Interviewer: The target is a LysR substrate-binding domain-containing protein from Actinomycetes: CFFDLLAMTPTFTAYFIGPLVHRFHSAHPGITLTVRETTQDRIEADLLADRLDLGIAFAGPHPAGIDHCALFTETLRLVVGTGHRLAMRHRSLPVAQLSREALGLLSPDFATRQDIDAYFAGLGVAPHIAVEANSISALLEFVKRGSLATVLPDAIAHEHSDLHLVPLSPPLPIRTVELLRRSSAYHSAAARAFTEMVHAGARGR

The starting nanobody, numbered sequentially along its chain, is: EVQLVESGGGVVQPGGSLRLSCVASRIFSRINDMAWYRQTPGNQRDWLATIGLLGTTLYADSVKGRFTVSRDNAKNTVYLQMNSLRPEDTALYYCRDGTYKYWGQGTLVTVSS

A model of the two together, with the target as the first chain:
């Protein structure tokens, strides 16, 4: 048996990793897979230092020595709970009106939050951030039970029948998800098998 | 720093077509989407279309079916194919990078009756 280390940014652990780990364990029951949730900077540093075998993170500039392969795109959406006044909205909401809504967002050290901040800044919108959280599960609880809205990948909202997507104009960013590895890393048979399953899971999305 | 240069604007008759180009000098964001906007005098810039790194596209309702965004990543270039042009499409057309920090100088499209 081989031990493989995978790290990913938090949004992927909320929707992508569960089915993937299930398939891998079913096909390779004798292999232990270690999964870590961490930031993109930490993923890149750990790959370069050989503390990590594979990373799942976002496209963008990477340090020298990181190889990357695009997997799929995800789209950020405004998300509200069933009881929110915007849950019944049929038409897109102009982003300028969003400044009147109370938001719960991931803390600023998350790549997803940084992308959200760039969207608002680039469009001249100053959001009302009422709550910051360092976990997606906490955000979902806040959003489901109150008058807060959040911004998360649409795939997460599809996992929950009590969450609703609110269209915005202009739309929130499209992001590209990549598989990362160190350029000269040794590829075990287990790492290659897992990589093939990542690509298959990405195509199904 | 990013420089965005739009080109391909001009004068066209109603019903005609134009293809706009936007060349980016470099990419500074892990979000590699690019977007097209247009602006008429006295109005805010209106979003038209967005294209992501892998070719995912989004369109404003006002241009769906008439405009097509595409990209050539090897050339750092994004295109807007505009068909069935109407006088209402007369505007200064801009591209914007995914960081929302940079705009091009714009290219003028005039649809004259």
């Amino acid at each position: 048996c081989f031990f493989d280390l995978l790290a990913m940014t938090p949004t992927f652990t909320a929707y992508f990793i569960g089915p993937l780990v299930h398939r891998f364990h079913s096909a390779h029951p004798g292999i232990t897979l270690t999964v870590r949730e961490t930031t993109q900077d930490r993923i890149e540093a750990d790959l370069l230092a050989d503390r990590l075998d594979l990373g799942i993170a976002f496209a963008g500039p990477h340090p020298a020595g990181i190889d990357h392969c695009a997997l799929f795109t995800e789209t950020l959406r405004l998300v509200v709970g069933t009881g929110h006044r915007l849950a019944m909205r049929h038409r897109s909401l102009p982003v300028a009106q969003l400044s009147r809504e109370a938001l719960g967002l991931l803390s600023p050290d998350f790549a997803t939050r940084q992308d959200i901040d760039a969207y608002f800044a680039g469009l001249g919108v100053a959001p009302h951030i009422a709550v910051e959280a360092n976990s997606i599960s906490a955000l979902l609880e806040f959003v489901k039970r109150g008058s807060l809205a959040t911004v998360l990948p649409d795939a997460i909202a599809h996992e929950h029948s009590d969450l609703h997507l609110v269209p915005l104009s202009p739309p929130l960013p499209i992001r590209t998800v990549e598989l990362l590895r160190r350029s000269s890393a040794y590829h075990s048979a287990a790492a290659r098998a897992f990589t093939e399953m990542v690509h298959a899971g990405a195509r199904g999305r | 720093e990013v420089q965005l240069v739009e080109s391909g604007g001009g004068v066209v008759q109603p019903g005609g077509s134009l293809r706009l180009s936007c060349v980016a000098s470099r990419i500074f964001s892990r979000i590699n989407d690019m977007a097209w906007y247009r602006q008429t005098p006295g109005n805010q810039r209106d979003w038209l279309a967005t294209i992501g790194l892998l070719g995912t596209t989004l369109y404003a309702d006002s241009v769906k079916g008439r405009f097509t965004v595409s990209r050539d990543n090897a050339k750092n270039t994004v295109y807007l194919q505009m068909n069935s042009l109407r006088p209402e499409d007369t505007a200064l057309y801009y591209c914007r990078d995914g960081t929302y920090k940079y705009w091009g100088q714009g290219t003028l499209v005039t649809v004259s009756s």

Designer: However plausible they sound, all the structures and binding effects here are computed, not measured.

Interviewer: If G52A in CDR2 and T99F in CDR3 were the only differences from our initial reference, the starting design, would binding stay the same?

Designer: No, it is predicted to fall sharply. In the reference, G52 only grazes the target's I174, and T99 its A118. Both mutations add bulk, but the variant has no reliable pose, so I can't blame either one.

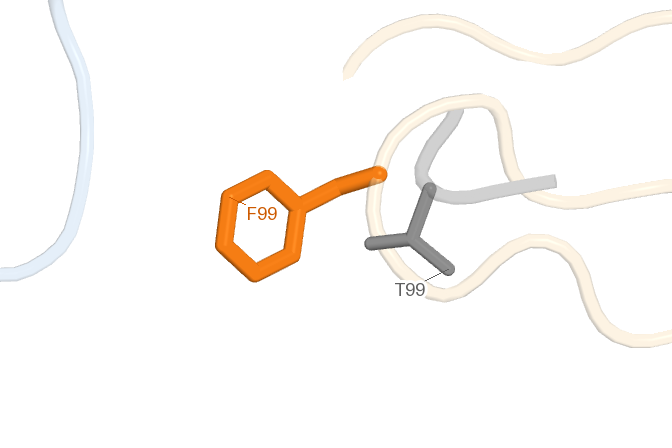
T99F overlaid on the reference pose, with the old side chain gray, the new one orange and no target residue (otherwise blue) near enough to draw. Only one of the repeated predictions is pictured each time, with dashes for its possible hydrogen bonds; the description keeps to bonds found in a majority of the models.

Interviewer: What is the impact of D33Q in CDR1 with L58E in CDR2?

Designer: Predicted binding decreases. D33 lightly brushes the target's P173 and I174, while L58 rests against P171 and I174. A charged glutamate may suit that nonpolar patch poorly, though the new pose is uncertain and the mutations come together.

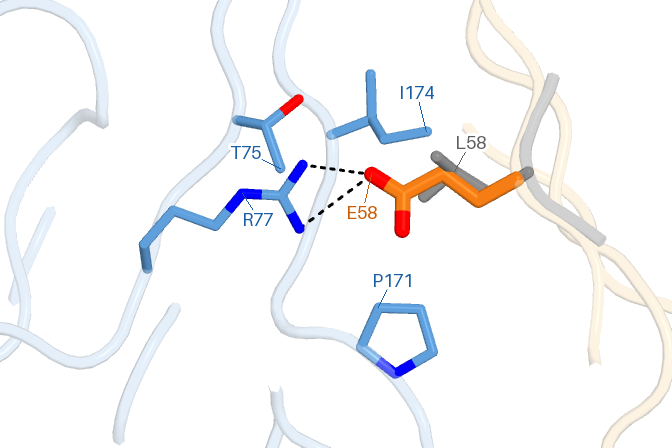
L58E with target residues T75, R77, P171 and I174.

Interviewer: Does T56E, in CDR2, damage binding?

Designer: It does; modelled binding suffers. T56 hydrogen-bonds to the target's T73 and leans on I174. Glutamate keeps the bond and lies against T73 but leaves I174, which suggests the bond alone isn't enough.

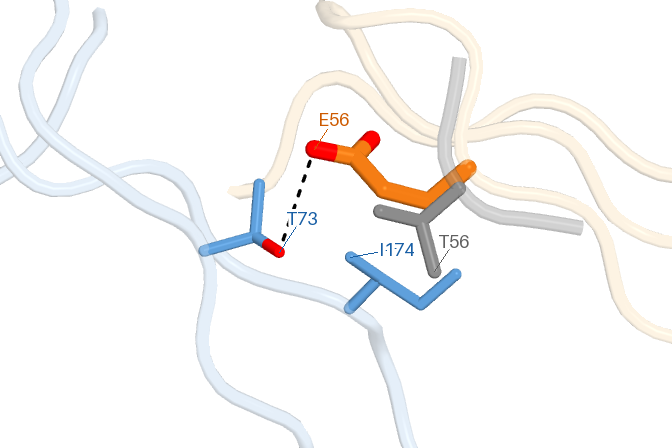
T56E with target residues T73 and I174.

Interviewer: With only T50K changed, also in CDR2, would binding hold steady?

Designer: No, it is expected to drop steeply. T50 just reaches the target's P171 and I174. A long, charged lysine is probably hard to accommodate beside them, but no dependable pose emerges to confirm that.

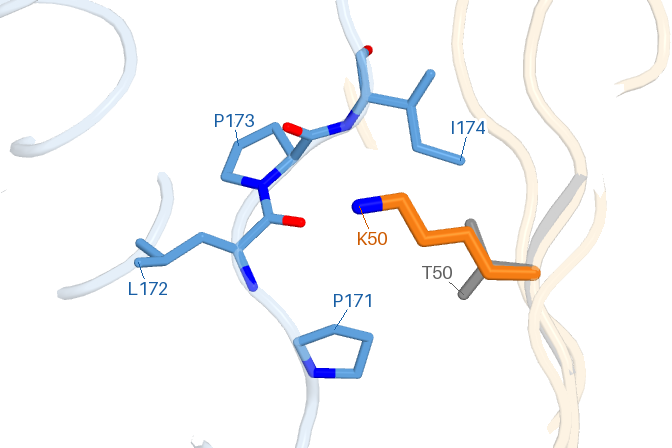
T50K overlaid on the reference pose, with target residues P171, L172, P173 and I174.

Interviewer: How does L54R affect binding strength?

Designer: It decreases greatly in the prediction. This CDR2 leucine nestles against the target's strand residues A70, F72, T73 and T176. The arginine variant can't be placed with confidence; my inference is that this surface favors a compact hydrophobic group.

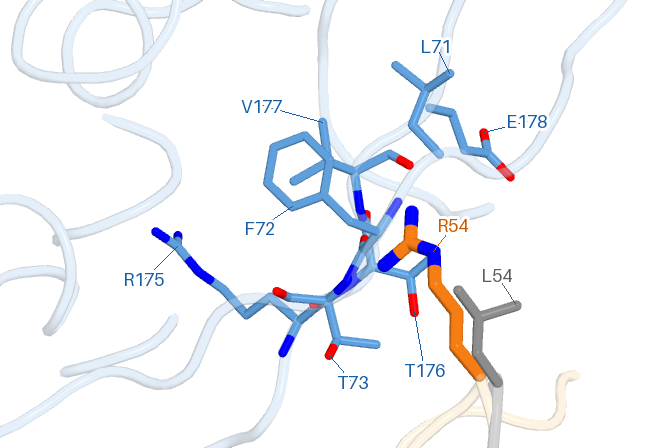
L54R overlaid on the reference pose, with target residues including F72, T73 and T176.

Interviewer: The next step combines I31Y in CDR1 with D33Q and T99F. Is that harmful?

Designer: It isn't; predicted binding improves, and this becomes the reference. Q33 now sits against the target's P173 and hydrogen-bonds to the backbone of I174, plausibly helped by its longer reach and neutral amide. Y31 gives up isoleucine's contacts with the target's D115 and P173, and F99 still only skims A118. Q33 is the tempting explanation, but the credit belongs to the set.

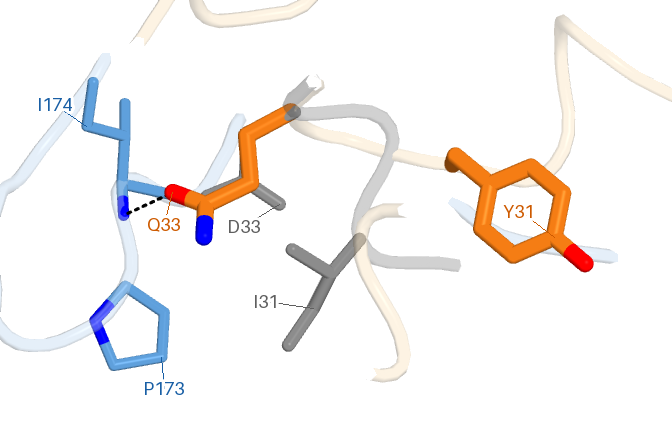
I31Y and D33Q, with the old binder overlaid on the new pose, beside target residues P173 and I174.

Interviewer: Would binding be unchanged after N32L in CDR1, plus L54F and F99Y?

Designer: No, the computed loss is large. In the reference, N32 lies against the target's R175, L54 covers the patch around F72, and F99 hardly meets A118. Phenylalanine might be too bulky at 54, but without a trustworthy pose the cause stays open.

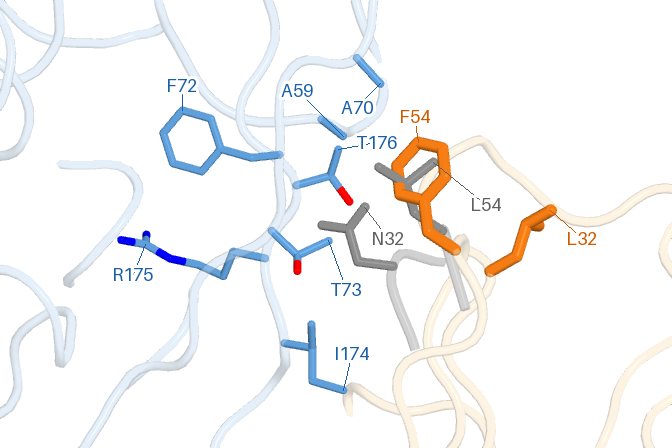
L54F and N32L with target residues including F72, R175 and T176.

Interviewer: What do R30Y in CDR1 and L54I do to binding?

Designer: Predicted strength increases, and both carry forward. R30 had only a glancing contact with the target's P61 by this point, whereas tyrosine lays its ring against G60 and P61. I54 stays hydrophobic and keeps F72 and T176, though not A70 or T73. The binder's N32 also gains a hydrogen bond to the T176 backbone, while its T50 and T56 settle against I174 and T73, respectively. The pair may seat the loops better.

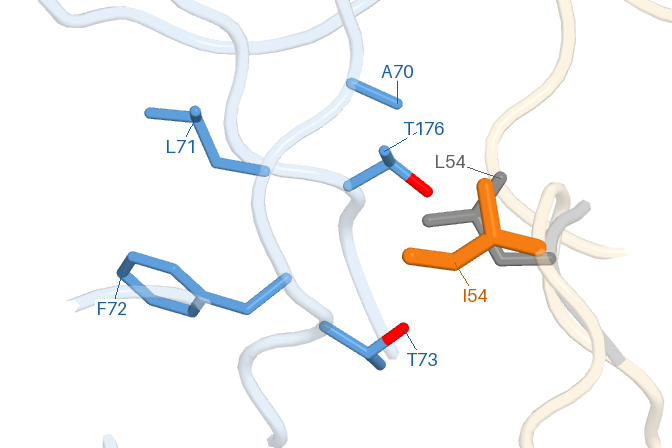
L54I with target residues A70, L71, F72, T73 and T176.

Interviewer: Do T50W and L58Y hurt binding?

Designer: They do, severely, according to the prediction. T50 rests on the target's I174 and L58 on P171. Two large aromatics could crowd that stretch, although the variant's placement is too uncertain to tell.

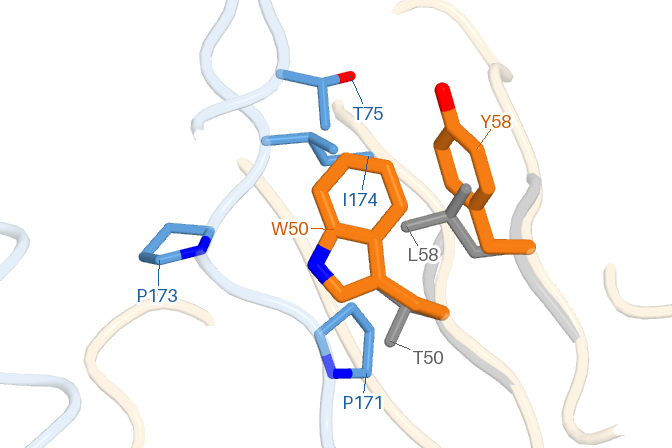
T50W and L58Y overlaid on the reference pose, with target residues T75, P171, P173 and I174.

Interviewer: If N32E and the CDR2 mutation L53I were the only differences, would binding stay level?

Designer: No, it is predicted to weaken greatly. Unlike asparagine, E32 holds neither the target's R175 nor the T176 backbone, so an opposite charge near arginine guarantees no salt bridge. I53 merely brushes A59 and T176, where leucine sat firmly on T176. The binder's Y30 and Y31 also shift partners, and its T50 loses I174. Either mutation could be responsible.

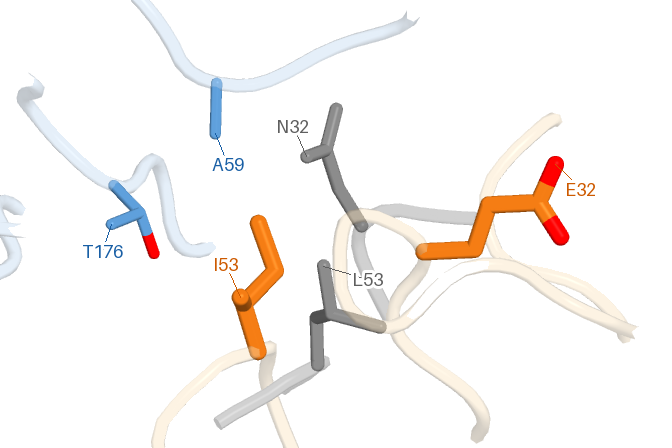
N32E and L53I, with the old binder overlaid on the new pose, beside target residues A59 and T176.

Interviewer: What is the effect of Y30F?

Designer: Computed binding strengthens, giving a new reference. With the hydroxyl gone, residue 30 leaves the target's G60 and P61 and has no stable partner. The binder's F28 takes over P61 and its Y31 takes G60, while N32 loses both its contacts. CDR1 seems to rearrange, but these trades don't clearly explain the gain.

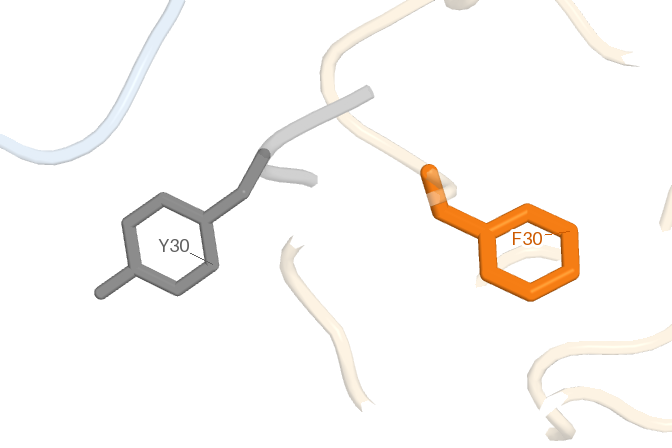
Y30F, with the old binder overlaid on the new pose and no target residue near enough to draw.

Interviewer: Is G52A damaging on its own?

Designer: It is; predicted binding suffers badly. Alanine presses on the target's I174, which glycine only grazed. Some contacts appear, including a hydrogen bond from the binder's Y100 to the P171 backbone, but F28 loses P61, L53 loses T176 and T56 loses I174. Even a methyl group may displace its neighbors here, or the loop may need glycine's backbone freedom.

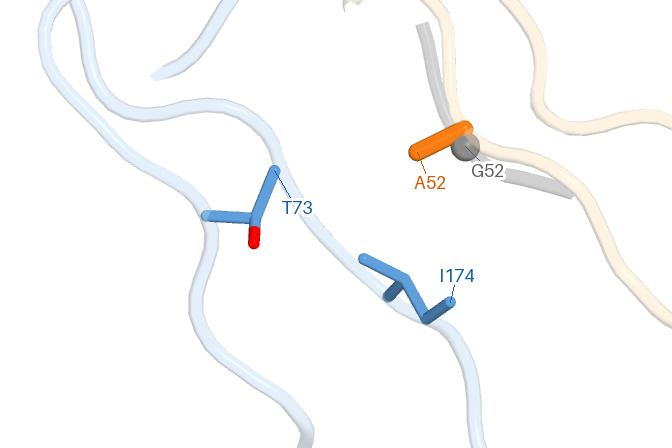
G52A with target residues T73 and I174.

Interviewer: Would T56L alone leave binding as it is?

Designer: No, a large decrease is predicted. Leucine still touches the target's T73 and I174, but has no hydroxyl for the hydrogen bond to T73. The binder's Q33 and Y100 also lose their packing against P173. Hydrophobic contact apparently isn't sufficient at 56.

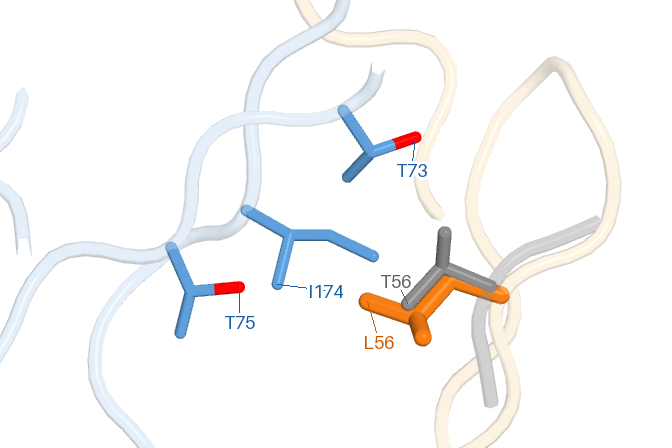
T56L with target residues T73, T75 and I174.

Interviewer: And how does T56S affect it?

Designer: Modelled binding decreases. Serine stays against the target's T73 but loses both the hydrogen bond and I174, which the binder's L58 picks up. Taken with glutamate and leucine, this suggests that threonine's branched shape matters, positioning its hydroxyl while supplying a methyl for packing.

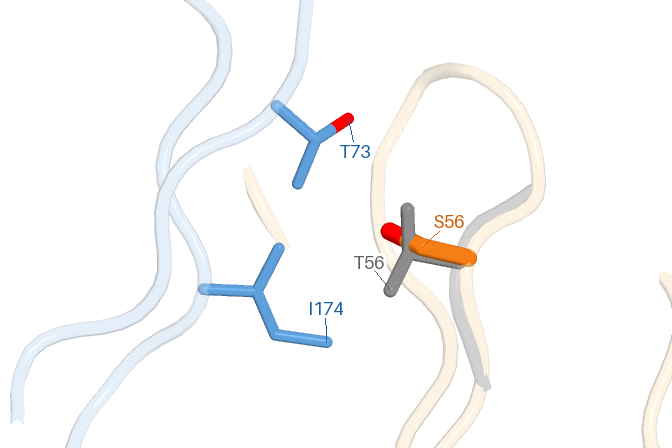
T56S with target residues T73 and I174.

Interviewer: Do F30R, N32S and G52A together impair binding?

Designer: They do, heavily, in the prediction. R30 forms a salt bridge with the target's D115 where phenylalanine had no partner, residue 32 stays unengaged, and A52 again presses on I174. The pose shifts: the binder's Y31 moves from G60 to D115 and R175, F28 loses P61, and L53 loses T176. G52A is suspect given its result alone, and the salt bridge doesn't rescue the combination.

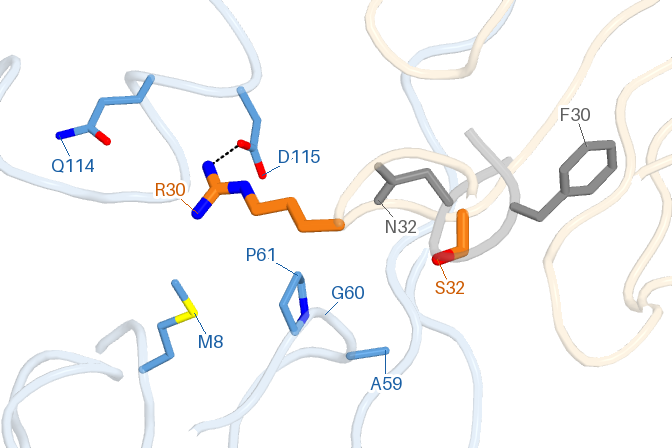
F30R and N32S, with the old binder overlaid on the new pose, beside target residues including G60, P61 and D115.

Interviewer: With L53F as the sole difference, would binding be the same?

Designer: No, it is expected to be much weaker. Leucine fits against the target's T176, but the larger ring scarcely reaches it. The binder's F28 loses P61, although I54 gains T73 and L58 gains I174. Shape probably counts for more than hydrophobic area here.

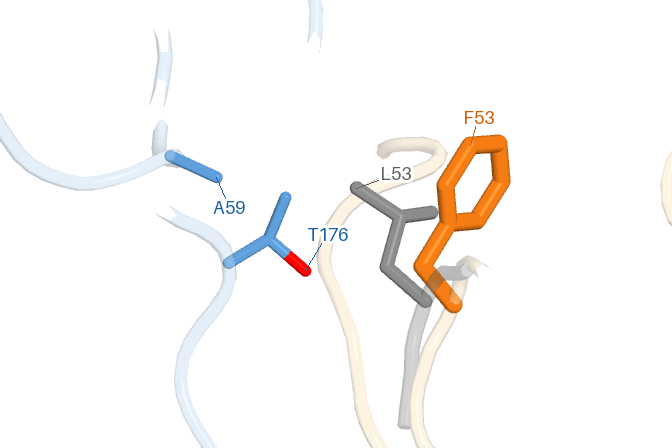
L53F with target residues A59 and T176.

Interviewer: What is the impact of I54L, L58V and, in CDR3, R96Y?

Designer: Predicted binding drops sharply. In the reference, I54 contacts the target's F72 and T176, L58 contacts P171, and R96 hydrogen-bonds to the G122 backbone. Leucine served at 54 earlier, so I suspect the shorter valine or the loss of arginine, but no credible pose is available to check.

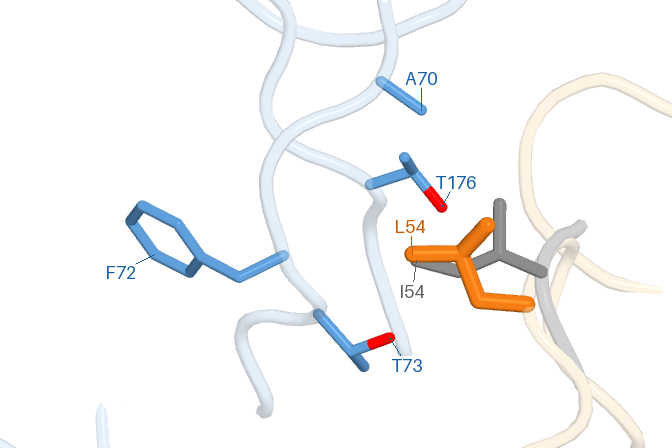
I54L with target residues A70, F72, T73 and T176.

Interviewer: Which design comes out best overall?

Designer: The reference reached with Y30F, which carries R30F, I31Y, D33Q, L54I and T99F relative to the start. It is predicted to bind far better than the start, with a confidently modelled interface: EVQLVESGGGVVQPGGSLRLSCVASRIFSFYNQMAWYRQTPGNQRDWLATIGLIGTTLYADSVKGRFTVSRDNAKNTVYLQMNSLRPEDTALYYCRDGFYKYWGQGTLVTVSS

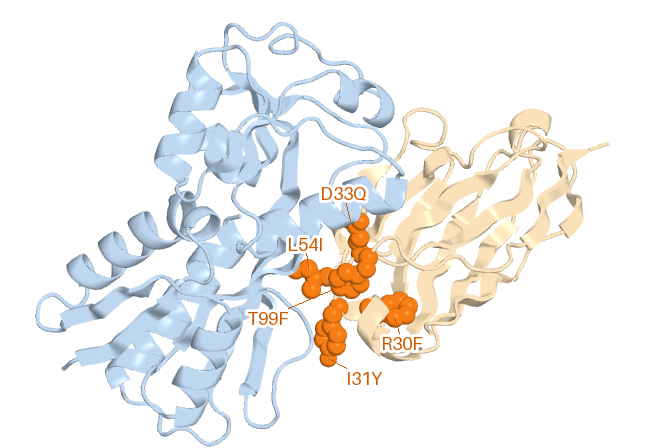
The whole final complex, with the target pale blue, the binder pale orange and the side chains that differ from the start as orange spheres.

Interviewer: So what does this target want from a binder?

Designer: The predictions favor closely fitted, mostly nonpolar contacts with a few hydrogen bonds. Along the target's P170 to I174, that means the binder's framework W47 and L58 against the prolines, a small T50 against I174, and glutamine at 33 reaching the backbone. On the target's strands, they favor leucine at 53 against T176, isoleucine or leucine at 54 against F72 and T176, and threonine at 56, bonding to T73 while touching I174. Position 52 does best as glycine.

On either side, the binder's aromatic F28 and Y31 meet the target's P61 and G60, while its Y100 and R96 engage the helix around G122. Phenylalanine beats tyrosine at 30 without any steady contact of its own.

The predictions discourage charged replacements at 50, 54 and 56, extra bulk at 52 and 53, and giving up threonine at 56, even when a mutation brings new contacts.